# A helical minibinder against a lipoyl-binding domain

A proline, sitting just after three consecutive acidic residues, offers a small nonpolar foothold on a heavily charged face of our target, a bacterial lipoyl-binding domain-containing protein. A 68-residue minibinder meets this face with two helices.

Target sequence: MKVEVLLPQWGMGMSEGTVTEWLKKVGDRVAEDEPLAEIEAEKATQELESPATGILSEILVQNGEDAKVRTVIAIIETDD

Starting binder: SLEGALAAYEFYKEQFRLFFKMRKNIIELAEKNGIDVDVVKKLADRISLYFSDKVKAAKRAIKRALAQ

Predicted starting complex, target first:
Amino acid sequence: MKVEVLLPQWGMGMSEGTVTEWLKKVGDRVAEDEPLAEIEAEKATQELESPATGILSEILVQNGEDAKVRTVIAIIETDD
Amino acid sequence: SLEGALAAYEFYKEQFRLFFKMRKNIIELAEKNGIDVDVVKKLADRISLYFSDKVKAAKRAIKRALAQ
């Protein structure tokens, strides 16, 4: 099963963010709520947490790239 | 209670974040010293599942408290 990782909106004025660094690699096992990436938005850095437990199968927005809030930035393949 | 569930959530989220920093450092140290990184990652993944389960349980407890 594929679970889409969306860039969340952490603040009411946030429309986009920059992925500064992925903390996991494609093929890595991830647990729900585990840090996946550092995101910079509105002069602050926040950690994006995994929405599911599984394998990080795709990264769609690379280090240094911008994404709009609620855009799919990665995919997790779940065991269930 | 709602207060207890919120406290557990905050505690385990912070513990998970601190563990993840330690995990990164331990893996880097293993790489530098030629220690089998796959073994270290597998052990770390089991600990990540423990914290994930604790955070999920706290989230479920919050949801139940709000539904009343």

The proline is the target's P35, and the acidic loop leading into it runs through E32, D33 and E34. The binder's first helix lays F16 and F20 against this stretch, while its second contributes hydrogen bonds from S48 and S52, packing from V55 and K56, and the positive charge of K59. All structures and binding changes described here are a computational model's predictions, not observations. Mutations are always in the binder, and each candidate is compared with the working design, the best one so far.

## The acidic loop and its surroundings

The first candidate, K59Y, replaces a second-helix lysine that forms salt bridges with the target's E32 and D33. It is predicted to bind far worse, and the model cannot place it reliably. Tyrosine has no positive charge to offer these carboxylates, which probably explains the loss.

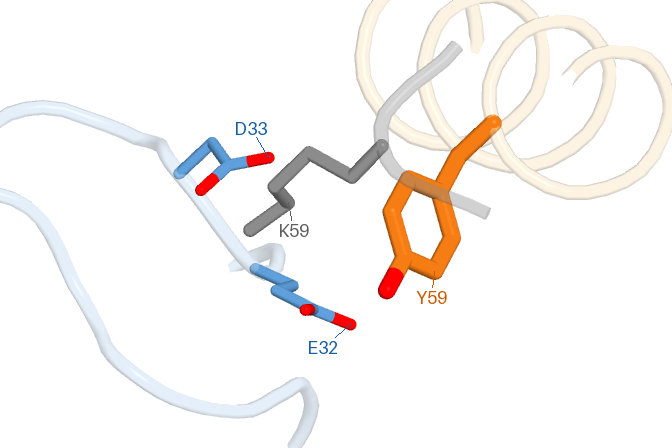
K59Y beside target E32 and D33, with the old side chain gray, the new one orange and target residues blue. Here and below, any dashes link polar atoms that lie close in one sampled model; some don't hold up in repeat predictions, and the text doesn't count them.

R17K/L49G changes a first-helix arginine that grazes target E47 and a second-helix leucine that brushes target A31 and T53. Computed binding goes down sharply, leaving no dependable arrangement of the complex. Glycine may destabilize the helix, though its effect cannot be separated from that of R17K.

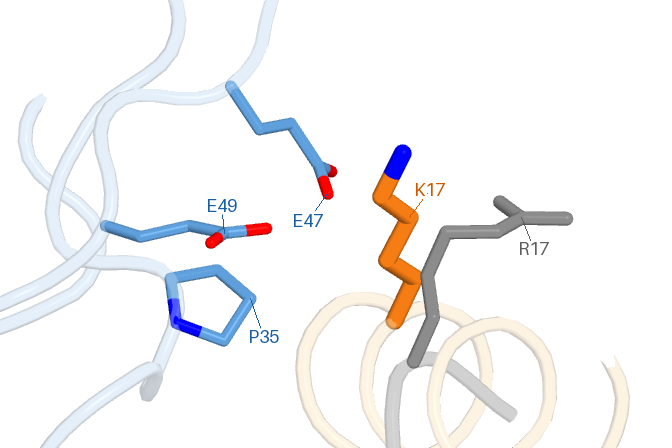
R17K with target P35, E47 and E49.

D45Y/S52I alters two second-helix residues: the aspartate lightly touches target K24 and R29, and the serine hydrogen-bonds to the backbone of target E32. The pair is computed to be very unfavorable, and the binder's position becomes uncertain. Isoleucine's side chain cannot make that hydrogen bond, and either larger residue might crowd the interface.

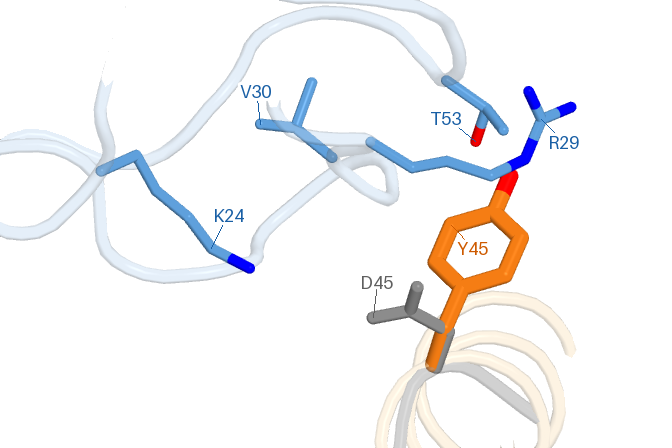
D45Y overlaid on the earlier pose, near target K24, R29, V30 and T53.

N25E/V55I combines a first-helix position that has no lasting target contact with a second-helix valine resting against target D33. This candidate is predicted to bind far better and becomes the working design. I55 still rests on D33, binder E25 stays free of the target, and binder F16 now also reaches target P35. Isoleucine's extra carbon may improve the fit, or glutamate may favor the helix more than asparagine does; neither mutation is tested alone.

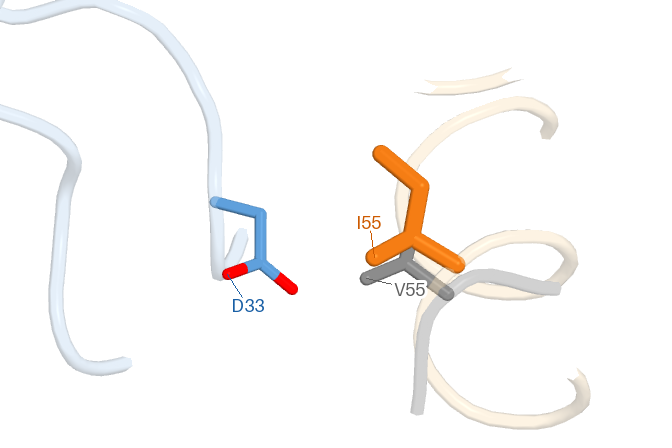
V55I next to target D33.

## The charged rim and the helices behind it

D45E lengthens an aspartate that, in the working design, forms a salt bridge with target K24. Computed binding falls steeply. The glutamate only skims target R29, while binder K41 loses its salt bridge to target D28 and lies near the like-charged target K25. Since the charge is conserved, the extra length seems to upset the local arrangement of ion pairs.

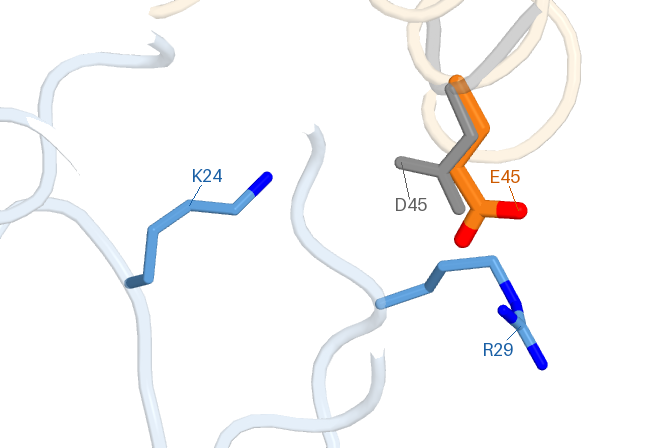
D45E with target K24 and R29.

In R23M/K24I/S52N, binder R23 starts close to the similarly charged target K24, binder K24 pairs with target E21, and S52 hydrogen-bonds to the target's E32 backbone. The combination is predicted to weaken binding greatly, with no trustworthy placement. Losing the salt bridge or the serine's fit could outweigh any relief from repulsion.

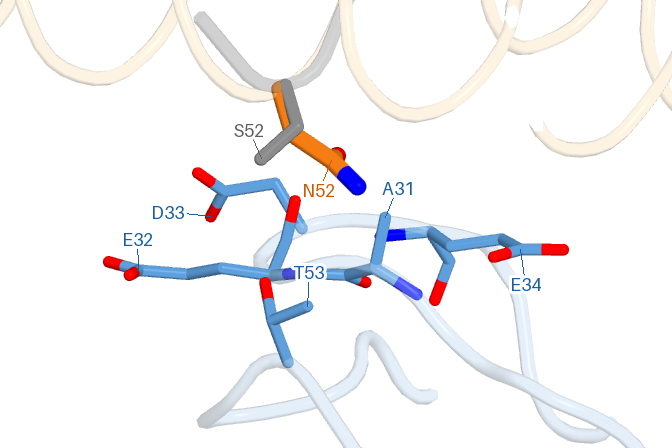
S52N overlaid on the earlier pose, beside target A31 through E34 and T53.

Y9L/K42R/I47V changes one first-helix and two second-helix residues, none in sustained contact with the target. Computed binding goes up, and all three are carried into the working design. The new side chains also stay off the target, and binder K59 gives up its salt bridge to target E32 while keeping D33. The contacts do not explain the gain.

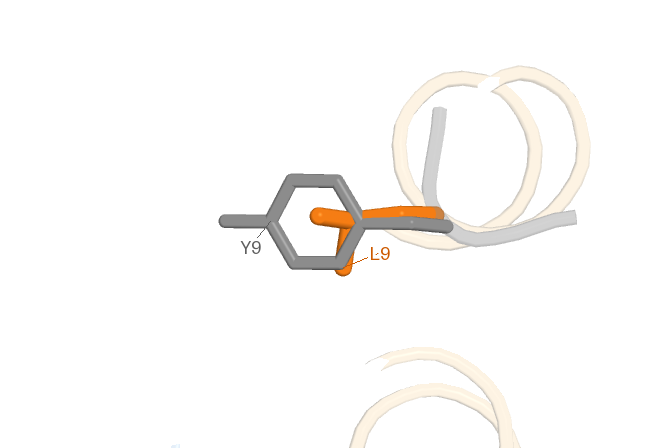
Y9L, with no target residue near enough to draw.

K21R/D45E/L49V involves a first-helix lysine without a regular partner, the aspartate paired with target K24, and the leucine bordering target A31 and T53. The candidate is predicted to bind much worse, and its docking is unresolved. D45E was already costly alone and may be enough to account for this.

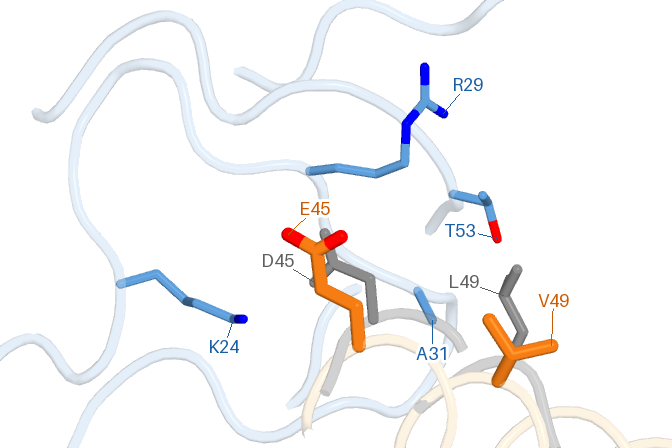
D45E and L49V among target K24, R29, A31 and T53.

R23D/D45E/S52H changes the arginine now lying against target K24, the aspartate paired with that same lysine, and the serine at the target's E32 backbone. It is computed to be strongly unfavorable, yielding no credible complex. An acid at binder position 23 could in principle attract the lysine, but any benefit may be hidden by D45E or the bulky histidine.

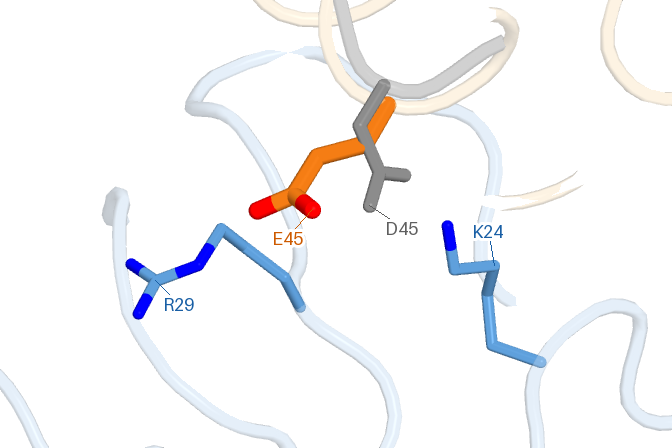
D45E overlaid on the earlier pose, near target K24 and R29.

## The packing surface along D33, E34 and P35

F16Y/R23E/D45E adds a hydroxyl to the phenylalanine covering target D33, E34 and P35, and again changes the arginine and aspartate beside target K24. Computed binding drops a long way, and no new contacts can be assigned with confidence. The hydroxyl may be hard to accommodate, but D45E again clouds the interpretation.

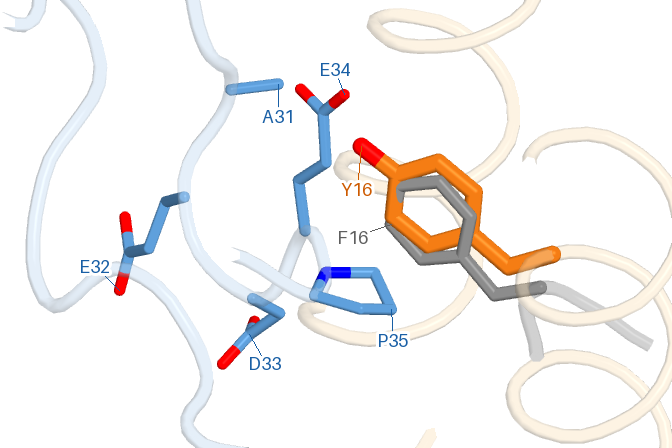
F16Y against the target loop from A31 to P35.

D45S/I55R removes the charge paired with target K24 and puts arginine where isoleucine leans on target D33. The prediction is for far weaker binding, without a settled pose. Arginine near an acid sounds attractive, but this spot may need compact packing more than charge, and D45S could also contribute.

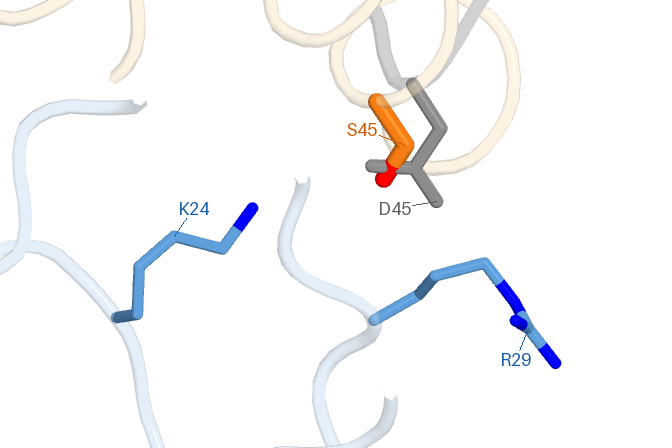
D45S overlaid on the earlier pose, with target K24 and R29.

F16W/K41R/D45S enlarges the ring over target D33 to P35 and replaces the second-helix residues paired with target D28 and K24, respectively. This set is computed to be highly unfavorable, and the model finds no convincing fit. Tryptophan may be too large here, though the altered ion pairs are equally plausible causes.

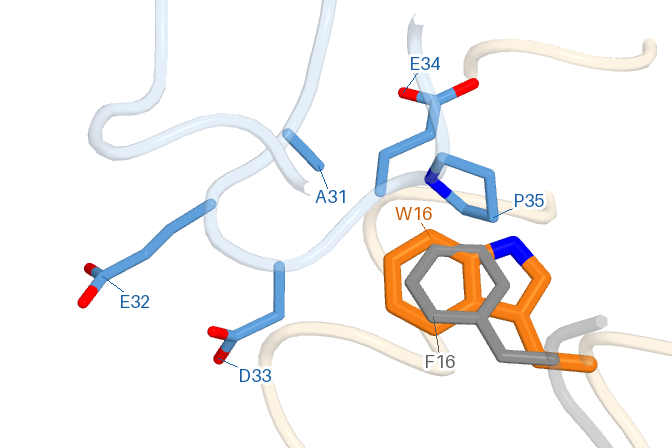
F16W beside target residues A31 to P35.

F16K changes only the ring that covers target D33, E34 and P35. It is predicted to bind far worse and has no well-defined position on the target. Despite the surrounding acids, a flexible cation apparently cannot replace a flat nonpolar face against the loop and its proline.

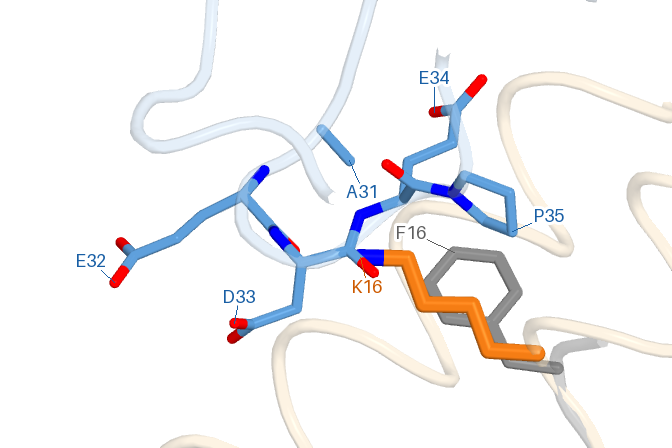
F16K overlaid on the earlier pose, along target A31 to P35.

## Both flanks of the loop

R23Q/K24N/K56M neutralizes three binder residues: R23 against target K24, binder K24 paired with target E21, and K56, which lies along target E32 and forms a salt bridge with it. Computed binding goes down heavily, and the binding mode is unclear. Stripping positive charge from the partner of such an acidic surface is the likely cost.

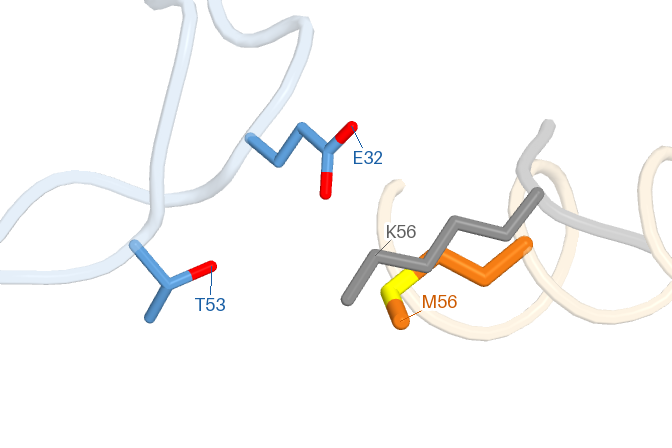
K56M near target E32 and T53.

S52V/I55N makes the serine at the target's E32 backbone nonpolar and the isoleucine on target D33 polar. Together they are predicted to weaken binding severely, with no reliable geometry. Each plausibly removes what its position supplies, a hydroxyl in one case and a packing surface in the other.

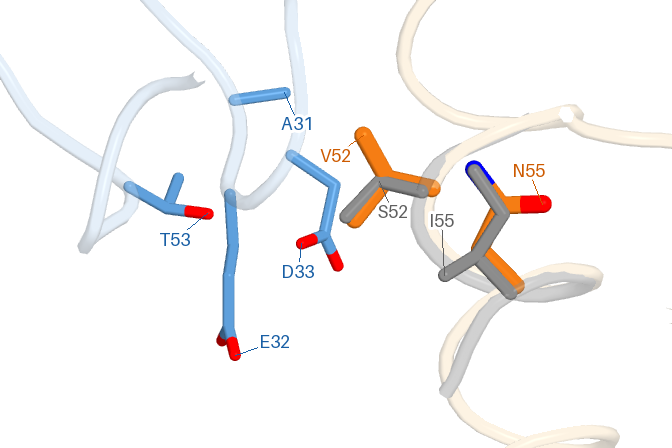
S52V and I55N overlaid on the earlier pose, with target A31, E32, D33 and T53.

F16Y/K41Q modifies the ring over target D33 to P35 and neutralizes the lysine paired with target D28. The candidate is predicted to bind much worse and cannot be docked with any certainty. Tyrosine has now fared poorly in two combinations, although the missing lysine charge could explain this one.

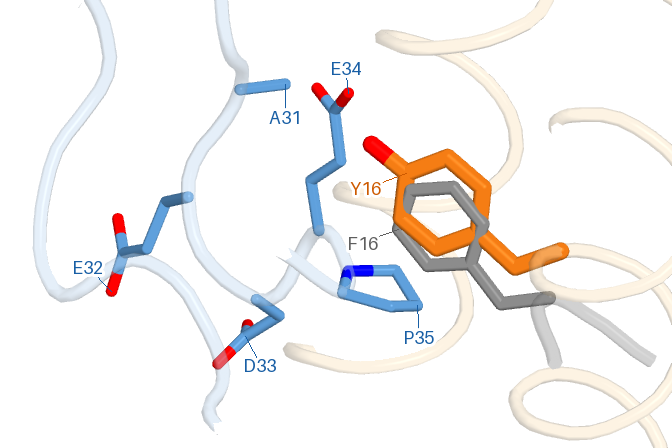
F16Y alongside target A31, E32, D33, E34 and P35.

F16N/D45Q substitutes amides for that same ring and for the aspartate paired with target K24. The change is computed to be very unfavorable, leaving the interface undefined. Asparagine probably covers too little of the loop, though the two effects are not separated.

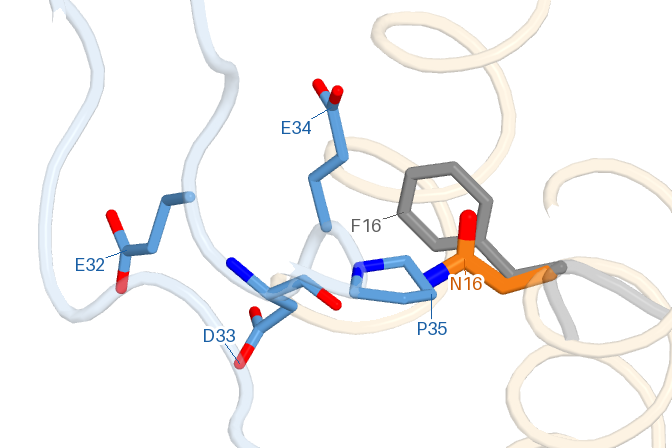
F16N overlaid on the earlier pose, beside target E32 to P35.

F20A cuts back the first-helix phenylalanine that contacts target L23, K24, E34 and P35. It is predicted to bind better and becomes the working design. Alanine touches only P35, but binder K21 gains salt bridges to target E38 and E47, and binder R23 pairs with target D28, while binder D45 lets go of target K24. Removing the ring may let the helix settle so that its charged side chains reach new partners.

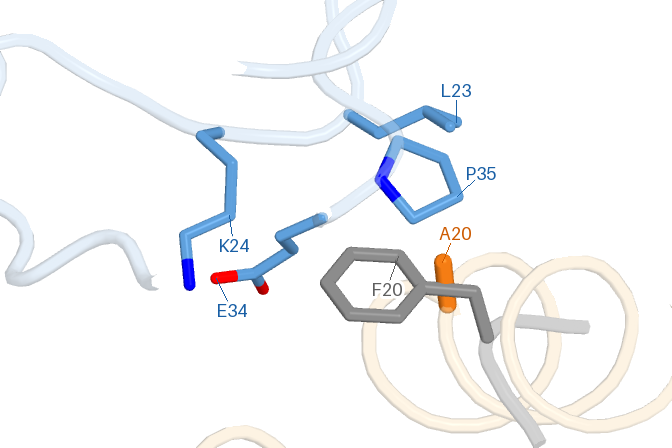
F20A with target L23, K24, E34 and P35.

## The whole interface

The best design carries Y9L/F20A/N25E/K42R/I47V/V55I. It is predicted to bind far better than the starting binder, and its interface is modelled with confidence.

Final binder: SLEGALAALEFYKEQFRLFAKMRKEIIELAEKNGIDVDVVKRLADRVSLYFSDKIKAAKRAIKRALAQ

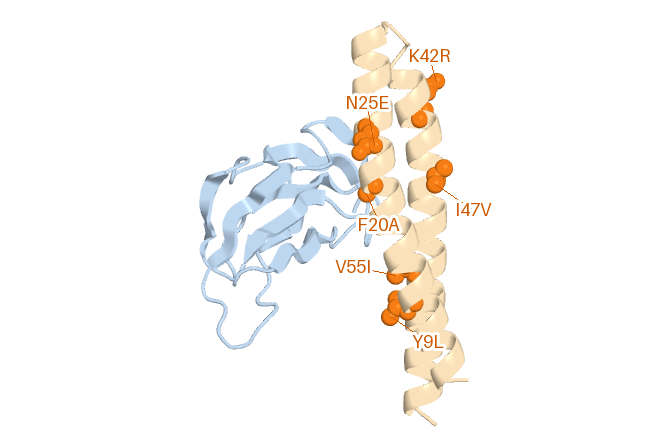
The final complex, with the target pale blue, the binder pale orange and side chains that differ from the start as orange spheres.

The predictions favor a compact core over the target's acidic loop and proline: phenylalanine at binder position 16, a small residue such as alanine at 20, and a branched nonpolar one at 55, where the best design has isoleucine. Binder S48 and S52 add hydrogen bonds to target E34 and the E32 backbone. Every replacement of S52 fares poorly, though always alongside other mutations.

Around that core, they favor mostly positive side chains. Binder K13 meets target E49, R17 rests on target E47, K21 reaches target E38 and E47, and binder K24 pairs with target E21. Binder R23 and K41 share target D28, while K56 and K59 engage target E32 and D33. The charges are reversed where binder E31 meets target K25.

The changes to avoid, on these predictions, are trading the F16 ring for lysine, replacing K59 with tyrosine, removing several positive charges at once, and lengthening D45 to glutamate, even though the aspartate's own salt bridge appears dispensable. This surface seems to prefer a modest, well-fitted nonpolar patch that leaves the surrounding charges within reach of their partners.